The target is a peptidase inhibitor of family I36 from Nonomuraea, possibly a single domain of the full protein.

Target sequence: MGKFGKAALAAVVSGAALAASCASPAQAATGTETSSAAAAECYASSGNLYCGNAANALIYASAGYTKPGGNPETVVDRLLTTFSYFKCYVSGQRHGGGNSIWYYTYGDVNGRWGYVAAVNVWTSTDPYPGVAHC

The site lies mostly on strands, where the target presents aromatic side chains (Tyr43, Tyr50, Phe83, Tyr85, Tyr106, Trp113) among polar ones (Ser45, Asn48, Ser84, Lys87). Nearby loops add Glu41, Ser46 and Asp108. The binder is an antibody Fv, numbered sequentially along each chain.

Starting design: VH: QVQLQESGPGLVKPSETLSLTCTVSGFSIDNDDLHWVRQAPGKGLEWLGVIISSGSTKYNTPFTSRLTISVDTSKNQFSLKLSSVTAADTAVYYCARQDSNPDIHWGQGTLVTVSS VL: EIVLTQSPDFQSVTPKEKVTITCRASQSVFKMLHWYQQKPDQSPKLLIKHAKTLVSGIPSRFSGSGSGTDFTLTINSLEAEDAATYYCQQDNRGIWTFGQGTKLEIK

The two are predicted to dock like this:
Amino acid sequence: MGKFGKAALAAVVSGAALAASCASPAQAATGTETSSAAAAECYASSGNLYCGNAANALIYASAGYTKPGGNPETVVDRLLTTFSYFKCYVSGQRHGGGNSIWYYTYGDVNGRWGYVAAVNVWTSTDPYPGVAHC
Amino acid sequence: QVQLQESGPGLVKPSETLSLTCTVSGFSIDNDDLHWVRQAPGKGLEWLGVIISSGSTKYNTPFTSRLTISVDTSKNQFSLKLSSVTAADTAVYYCARQDSNPDIHWGQGTLVTVSS
Amino acid sequence: EIVLTQSPDFQSVTPKEKVTITCRASQSVFKMLHWYQQKPDQSPKLLIKHAKTLVSGIPSRFSGSGSGTDFTLTINSLEAEDAATYYCQQDNRGIWTFGQGTKLEIK
């Protein structure tokens, strides 16, 4: 279950990996040719998650793609940047990453708070260790 | 109404250890990142280090051999020790705490003078 | 080490005018950049977190923008109380660095 594709994607560049993201702790120590970007590896701090994410990840009004009753959930914002702050997690609708974890954050377009499916967050495991439940 | 207050001696002799305590009232510091920052007279802000909520410490490179940051959660306090001080360590010292919002809250600062 | 360079170092400005202060990072800090105001003999006061999120209680004339390496603090209609030194600060996994500061005076 987990995030095999995500790990590959994180390795990918930054993900795609080279540029933004690679990198494991050891790689940060190697200095990635010395003048690399700030480390993109996930970390938890004060119960919050700081982690890479998919470009243009959608932020939903609730932790699901559909509302009760089956209608599409509202997209309230999106993450335009690829390394973001996530305040806490909840369990919600199962998503394509094979778990039900959603992270609460605010978006880059409208400044609105909402939920991002963990499949779009480059965590190695969900919920990420040290992140608070909302 | 979070309130941070630095305390400790305002005068320290060269070669001795500068020791400061930050007392936090109003909220528990158990899950916070706890920072020390200083500002020499007329100069900019200089980050010294942090003890993050997991208990790990990180220090600014010039201070790694002289600096210790510790926390006492039972007293809701965290502390700074800087050994082998010189006149160059004269500064206003601030404690700062990052909560889960995240917001960053600062103490009022305390001047420490290193002089014979 | 991530170095933050602010511009200008000093600016004298007429009330009601728009003020722009820039901060450039030596490598990408994504949106992990904060802005502070510091008045003489006071502690720093957080204005903007994560590049553009206005802190509660801070006047709406302050705004922030940017990501990656180039960031801007804007004061849309300067007031006399805004005379202060402004700092940008990056946060890389709990490790902070500060810009050198921008001193803002009122004419």
């Amino acid at each position: 279950m987990g995030k095999f594709g995500k790990a590959a994607l994180a390795a990918v560049v930054s993900g795609a990996a080279l540029a933004a993201s690679c990198a494991s702790p050891a790689q940060a120590a190697t200095g990635t040719e010395t003048s690399s970007a700030a480390a993109a590896e996930c970390y938890a701090s004060s119960g919050n998650l700081y982690c890479g994410n998919a470009a243009n990840a959608l932020i939903y009004a609730s932790a699901g793609y559909t509302k009760p009753g089956g209608n599409p959930e509202t997209v309230v914002d999106r993450l335009l940047t690829t390394f973001s702050y996530f305040k806490c997690y909840v369990s919600g609708q199962r998503h394509g990453g094979g778990n039900s974890i959603w992270y609460y954050t605010y978006g880059d377009v409208n400044g609105r708070w909402g939920y991002v499916a963990a499949v779009n967050v480059w965590t190695s495991t969900d919920p990420y260790p040290g992140v608070a439940h909302c | 109404q979070v309130q941070l207050q630095e305390s400790g001696p305002g005068l320290v002799k060269p070669s001795e250890t500068l020791s400061l305590t930050c007392t936090v009232s109003g909220f528990s510091i158990d899950n916070d990142d706890l920072h020390w920052v200083r500002q020499a007279p007329g100069k900019g802000l200089e980050w010294l280090g942090v003890i993050i909520s997991s208990g790990s410490t990180k220090y600014n490179t010039p201070f790694t051999s002289r600096l210790t940051i510790s926390v006492d959660t039972s007293k809701n306090q965290f502390s700074l020790k800087l050994s082998s001080v010189t006149a160059a360590d004269t500064a206003v010292y601030y404690c700062a705490r990052q909560d889960s919002n995240p917001d960053i809250h600062w103490g009022q600062g305390t001047l420490v003078t290193v002089s014979s | 080490e991530i170095v933050l360079t602010q511009s200008p170092d000093f600016q004298s400005v007429t009330p009601k005018e728009k003020v722009t202060i820039t901060c450039r990072a030596s490598q990408s800090v994504f949106k992990m950049l904060h802005w502070y105001q510091q008045k003489p003999d006071q502690s720093p006061k957080l204005l903007i977190k994560h590049a553009k999120t206005l802190v509660s209680g801070i006047p709406s004339r302050f705004s922030g923008s940017g990501s990656g390496t180039d960031f801007t603090l804007t004061i849309n209609s300067l007031e006399a109380e805004d005379a202060a030194t402004y700092y940008c600060q990056q946060d890389n996994r709990g490790i902070w660095t500060f810009g050198q500061g921008t001193k803002l005076e009122i004419k």

The structures here are computed, and every effect on binding is a call from a model's assessment of the interface, with nothing measured. Each variant is compared with the parent sequence, meaning the best design up to that point.

## Light-chain Phe30

The swap is light-chain phenylalanine 30 to tyrosine, in CDR-L1, where the old ring rests against target Ala38 and Phe83. This variant is predicted to bind better and becomes the parent sequence. Tyr30 stays on Phe83 and shows no new hydrogen bond, so the contacts do not explain the gain.

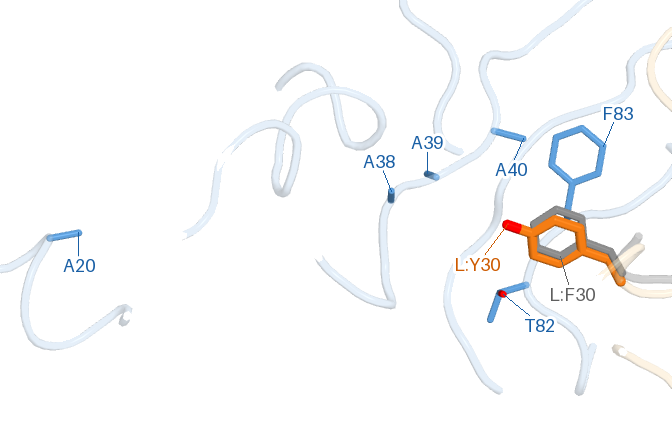
Light-chain phenylalanine 30 (gray) to tyrosine (orange), with target residues including Ala38, Thr82 and Phe83 in blue. Dashes in these pictures mark polar contacts in a single prediction; the description keeps to bonds found in a majority of the models.

## Light-chain Asn92

Light-chain asparagine 92 to leucine changes a CDR-L3 residue with no consistent target contact. Predicted binding improves, and the swap is kept. Leu92 reaches target Phe83, so a nonpolar side chain probably helps bury that ring. Hydrogen bonds also form from heavy-chain Asp33 to target Ser46 and from light-chain Gly94 to target Tyr43, while heavy-chain Ser100 loses one to target Lys87.

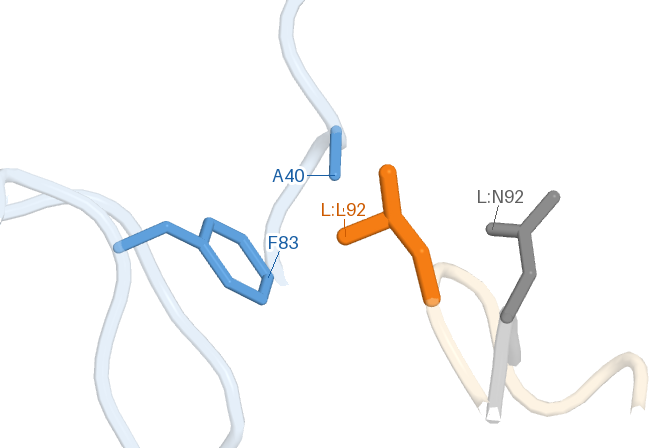
Light-chain asparagine 92 to leucine, beside target Ala40 and Phe83.

## Heavy-chain Pro102

In CDR-H3, heavy-chain proline 102 to phenylalanine replaces a residue lying against target Tyr85. The variant is predicted to bind about as well, so the parent sequence stands. Phe102 touches target Asn48, Tyr50, Tyr85 and Lys87, but hydrogen bonds rearrange elsewhere, and losses at target Tyr85 and Tyr106 may offset the wider packing.

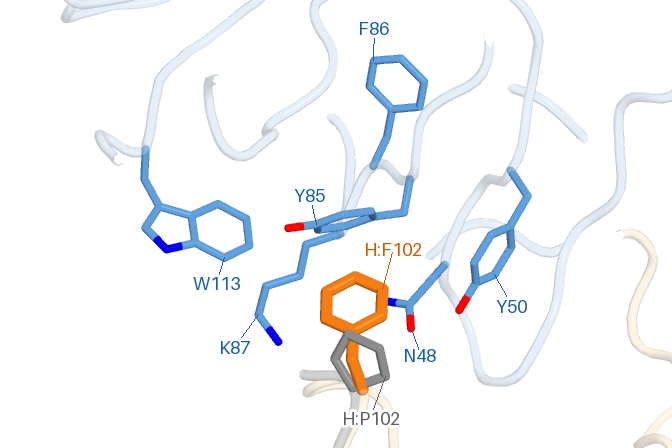
Heavy-chain proline 102 to phenylalanine, among target Asn48, Tyr50, Tyr85 and Lys87.

## Light-chain Lys31 and His50

This variant pairs light-chain lysine 31 to leucine with light-chain histidine 50 to alanine. Lys31 hydrogen-bonds to target Ser84 and forms a salt bridge with Asp108, while His50 contacts target Tyr85 and hydrogen-bonds to Tyr106. The pair is predicted to bind far worse and is dropped. No reliable pose emerges. Losing those polar interactions is a plausible cause, but neither swap can be blamed individually.

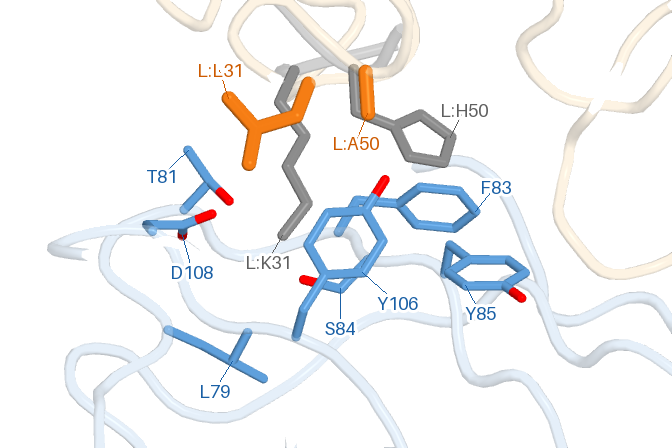
Light-chain lysine 31 to leucine and histidine 50 to alanine, overlaid on the parent pose near target Ser84, Tyr85, Tyr106 and Asp108.

## Light-chain Met32

Light-chain methionine 32 to isoleucine alters a CDR-L1 side chain touching target Tyr50 and Phe83. Predicted binding is essentially unchanged, and the parent sequence keeps methionine. Ile32 holds on to Tyr50 but leaves Phe83, suggesting that a shorter hydrophobic residue is enough here.

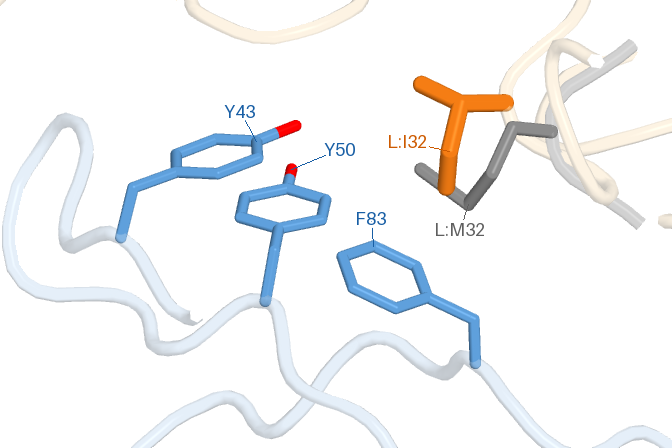
Light-chain methionine 32 to isoleucine, with target Tyr43, Tyr50 and Phe83.

## Light-chain Tyr30

Light-chain tyrosine 30 to leucine replaces a ring that now sits against target Thr82 and Phe83. The variant is predicted to bind much worse, so tyrosine stays. The model cannot place the antibody with confidence. Leucine is hydrophobic too, so the position may need the reach and flat face of an aromatic ring.

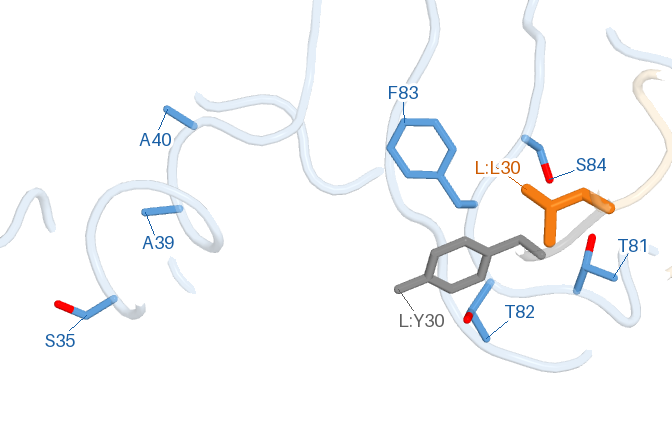
Light-chain tyrosine 30 to leucine, near target Ala40, Thr82 and Phe83.

## Heavy-chain Pro102 and light-chain Met32

Here heavy-chain proline 102 to phenylalanine comes together with light-chain methionine 32 to isoleucine. The proline touches target Tyr85, and the methionine target Tyr50 and Phe83. Although each swap was neutral alone, the combination is predicted to bind better, and both enter the parent sequence.

The pose shifts. Phe102 now meets target Trp113 as well as Asn48, Tyr50, Tyr85 and Lys87, while Ile32 also leans on Tyr50. Since both residues share that tyrosine, the shorter isoleucine may let the large ring settle more fully into the aromatic patch. Neutral swaps with a common neighbor can be worth testing together.

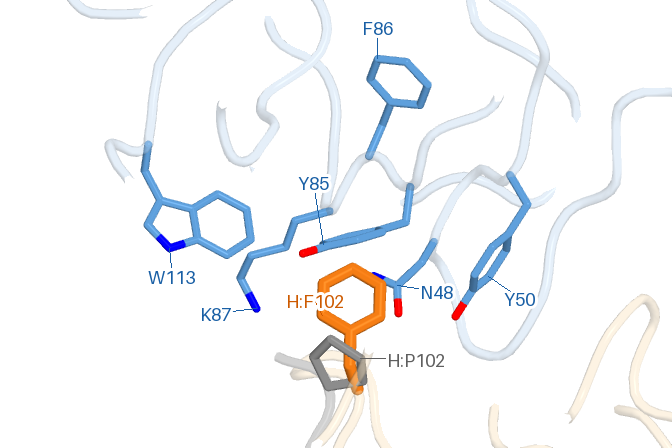
Heavy-chain proline 102 to phenylalanine, with target Asn48, Tyr50, Tyr85, Lys87 and Trp113.

## Heavy-chain Asp33

Heavy-chain aspartate 33 to leucine changes a CDR-H1 residue that hydrogen-bonds to target Ser45 through its side chain and Ser46 through its backbone. Binding is predicted to be far worse, and the swap is discarded. There is no dependable pose to inspect, but leucine's side chain cannot accept a hydrogen bond, which likely matters beside these serines.

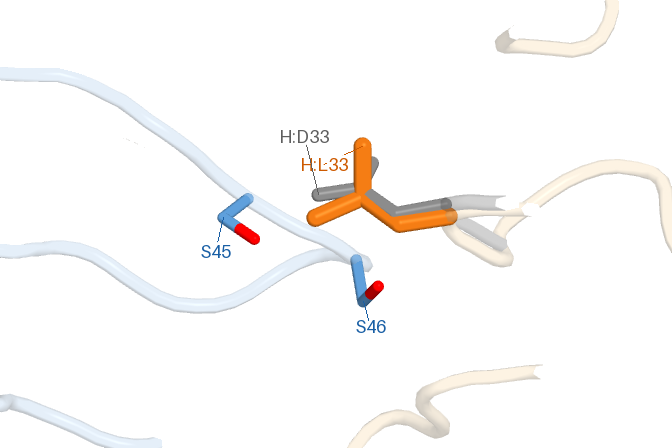
Heavy-chain aspartate 33 to leucine, overlaid on the parent pose beside target Ser45 and Ser46.

## Light-chain Tyr30 again

Light-chain tyrosine 30 to phenylalanine restores the starting residue where tyrosine currently contacts target Ala40 and Phe83. The prediction is level with the parent sequence, which retains Tyr30. Phe30 keeps both contacts and adds target Ala39. In this background the ring seems to matter more than the hydroxyl, despite tyrosine's earlier advantage.

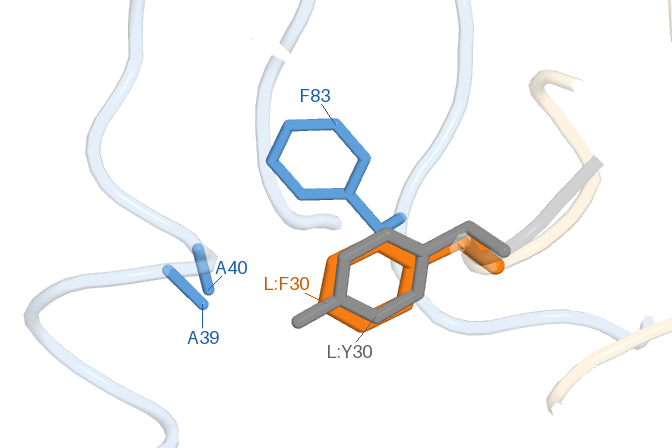
Light-chain tyrosine 30 to phenylalanine, with target Ala39, Ala40 and Phe83.

## Light-chain Thr53

In CDR-L2, light-chain threonine 53 to valine replaces a residue that only grazes target Tyr85 and Tyr106. It is predicted to bind neither better nor worse and is not adopted. Val53 rests on Tyr106, a contact apparently too peripheral to count for much.

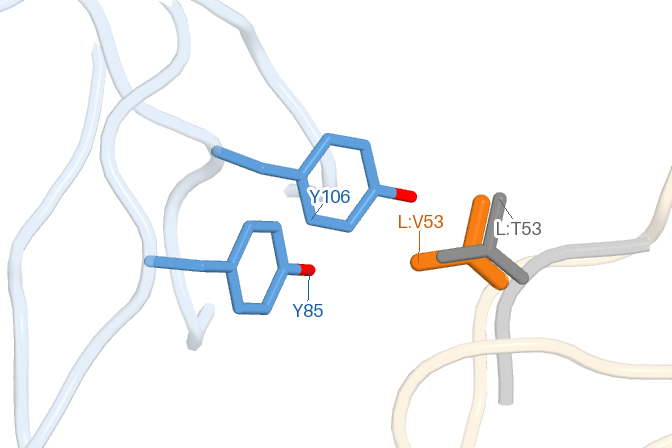
Light-chain threonine 53 to valine, next to target Tyr85 and Tyr106.

## Heavy-chain Asp99

Heavy-chain aspartate 99 to glutamine alters a CDR-H3 residue in marginal contact with target Ser46 and Asn48. This variant is predicted to bind far worse, so aspartate remains. Gln99 hardly reaches Ser46, yet the pose moves. Backbone hydrogen bonds from heavy-chain Asp33 to target Ser46 and from heavy-chain Ser100 to target Asn48 and Lys87 give way to other bonds. Asp99 may therefore act by holding the loop in shape.

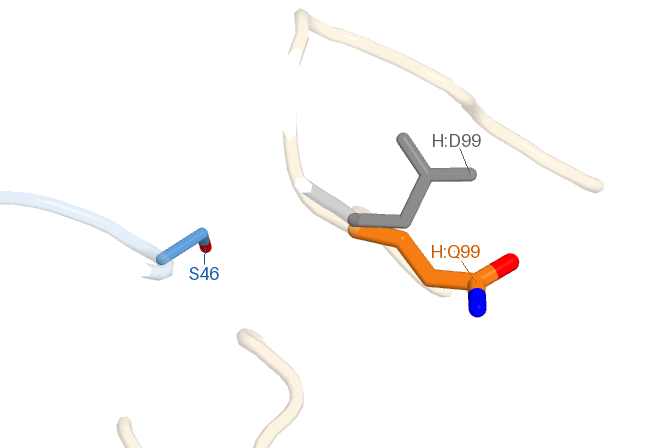
Heavy-chain aspartate 99 to glutamine, near target Ser46.

## Heavy-chain Lys58 and light-chain Arg93

The swaps are heavy-chain lysine 58 to tyrosine and light-chain arginine 93 to tyrosine. Lys58, in CDR-H2, has no lasting target contact. Arg93, in CDR-L3, hydrogen-bonds to the backbone of target Glu41 and meets Tyr43 through packing and a backbone hydrogen bond. Predicted binding is much worse, and neither swap is kept. The model finds no convincing pose. Arg93 is the likelier cause given its contacts, though this variant does not isolate it.

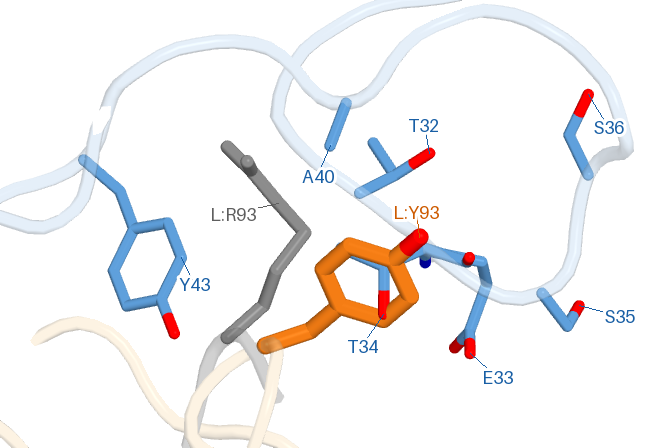
Light-chain arginine 93 to tyrosine, overlaid on the parent pose near target Ala40 and Tyr43.

## Light-chain Lys52 and Arg93

Light-chain lysine 52 to threonine is combined with light-chain arginine 93 to aspartate. Lys52 just brushes target Asp108, while Arg93 engages target Glu41 and Tyr43. This pair is also predicted to bind far worse and is set aside, with its pose uncertain. Both swaps remove positive charge near target acids, and Asp93 could repel Glu41, but their effects cannot be separated.

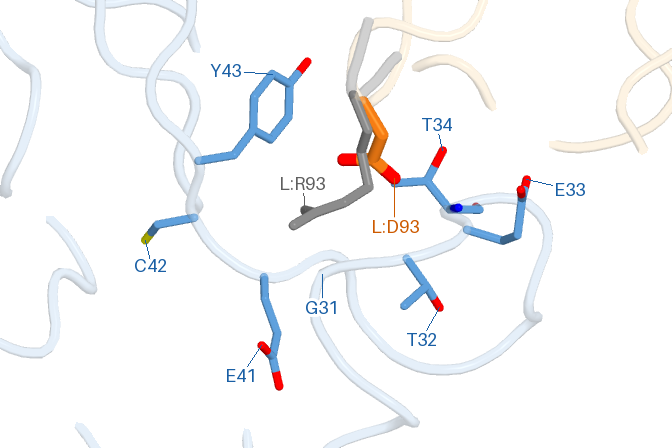
Light-chain arginine 93 to aspartate, overlaid on the parent pose near target Glu41, Cys42 and Tyr43.

## Light-chain Arg93

Light-chain arginine 93 to lysine changes the partner of target Glu41 and Tyr43 on its own. The variant is predicted to bind comparably, leaving the parent sequence as it is. Lys93 preserves both interactions with Tyr43 but loses the Glu41 hydrogen bond. That bond thus looks dispensable, and a long, positive side chain may be sufficient.

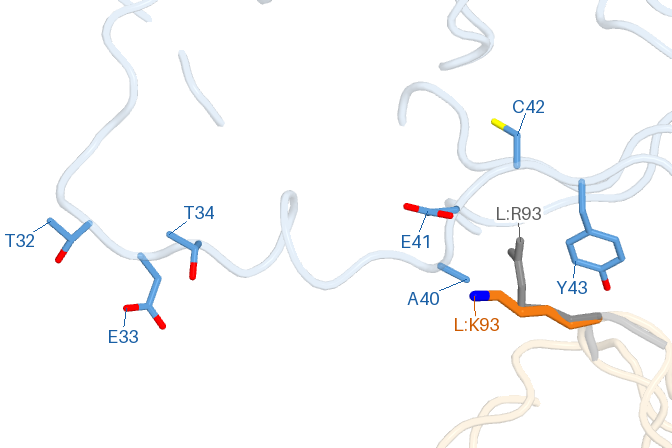
Light-chain arginine 93 to lysine, with target Glu41, Cys42 and Tyr43.

## Light-chain Thr53 again

Light-chain threonine 53 to asparagine revisits the residue skimming target Tyr85 and Tyr106. Predicted binding holds steady, and threonine is retained. Asn53 lies against Tyr106 as valine did, so the position appears to accept small side chains of either polarity.

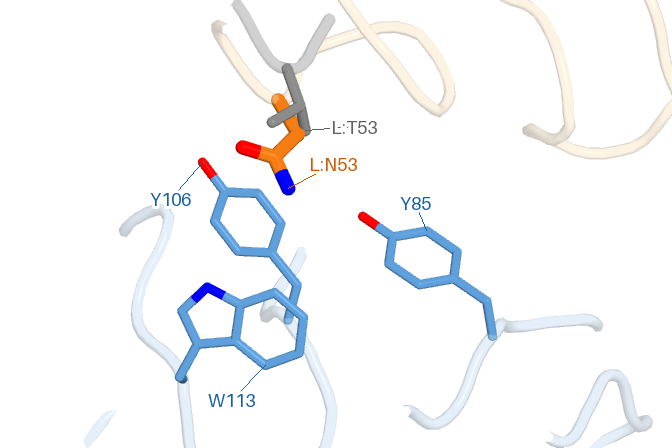
Light-chain threonine 53 to asparagine, with target Tyr85, Tyr106 and Trp113.

## Heavy-chain Asp99 again

Heavy-chain aspartate 99 to leucine replaces the acid at the fringe of target Ser46 and Asn48. The variant is predicted to bind far worse and is not carried forward. Leu99 scarcely meets Ser46, and heavy-chain Asp33 and Ser100 lose the same backbone hydrogen bonds as with glutamine. Similar results from a polar and a nonpolar replacement support a structural role for the short, charged aspartate.

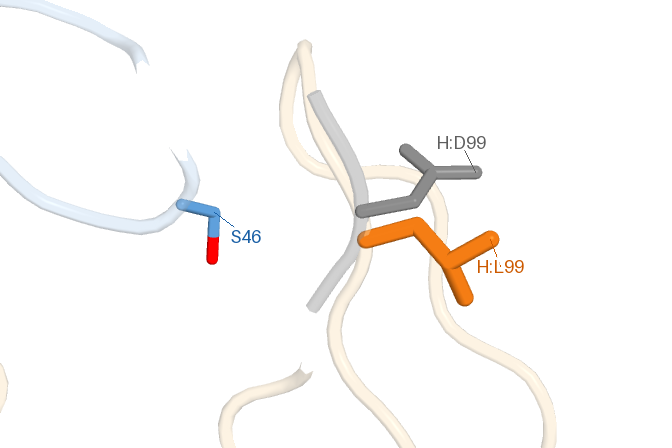
Heavy-chain aspartate 99 to leucine, near target Ser46.

## What the predictions favor

The best design overall carries heavy-chain Phe102 and light-chain Tyr30, Ile32 and Leu92. It is predicted to bind far better than the start, with a confidently modelled interface.

Final design: VH: QVQLQESGPGLVKPSETLSLTCTVSGFSIDNDDLHWVRQAPGKGLEWLGVIISSGSTKYNTPFTSRLTISVDTSKNQFSLKLSSVTAADTAVYYCARQDSNFDIHWGQGTLVTVSS VL: EIVLTQSPDFQSVTPKEKVTITCRASQSVYKILHWYQQKPDQSPKLLIKHAKTLVSGIPSRFSGSGSGTDFTLTINSLEAEDAATYYCQQDLRGIWTFGQGTKLEIK

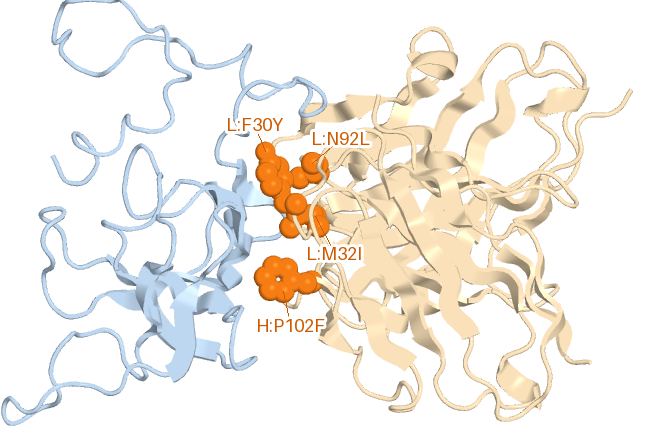
The whole final complex, with the target pale blue, the binder pale orange and side chains that differ from the start as orange spheres.

The predictions favor covering the target's exposed rings. That means phenylalanine at heavy-chain 102, paired with isoleucine at light-chain 32, over the patch formed by target Tyr50, Tyr85 and Trp113. Target Phe83 is best met by an aromatic residue at light-chain 30. Leucine is also preferred to asparagine at light-chain 92, although it is not among the final design's steady contacts.

Around that packing, the predictions favor polar partners: heavy-chain Asp33 at target Ser45 and Ser46, heavy-chain Asp99 beside the hydrogen-bonding Ser100 and Asn101 of its own loop, and arginine or lysine at light-chain 93 against target Tyr43. Light-chain Lys31 and His50 are worth keeping, though they were tested only together, while light-chain 53 offers some freedom. The changes to avoid are leucine at light-chain 30, nonpolar replacements for these polar partners and, more tentatively, loss of positive charge near target Glu41 and Asp108. As heavy-chain Asp99 shows, a residue that makes little contact is not necessarily safe to swap.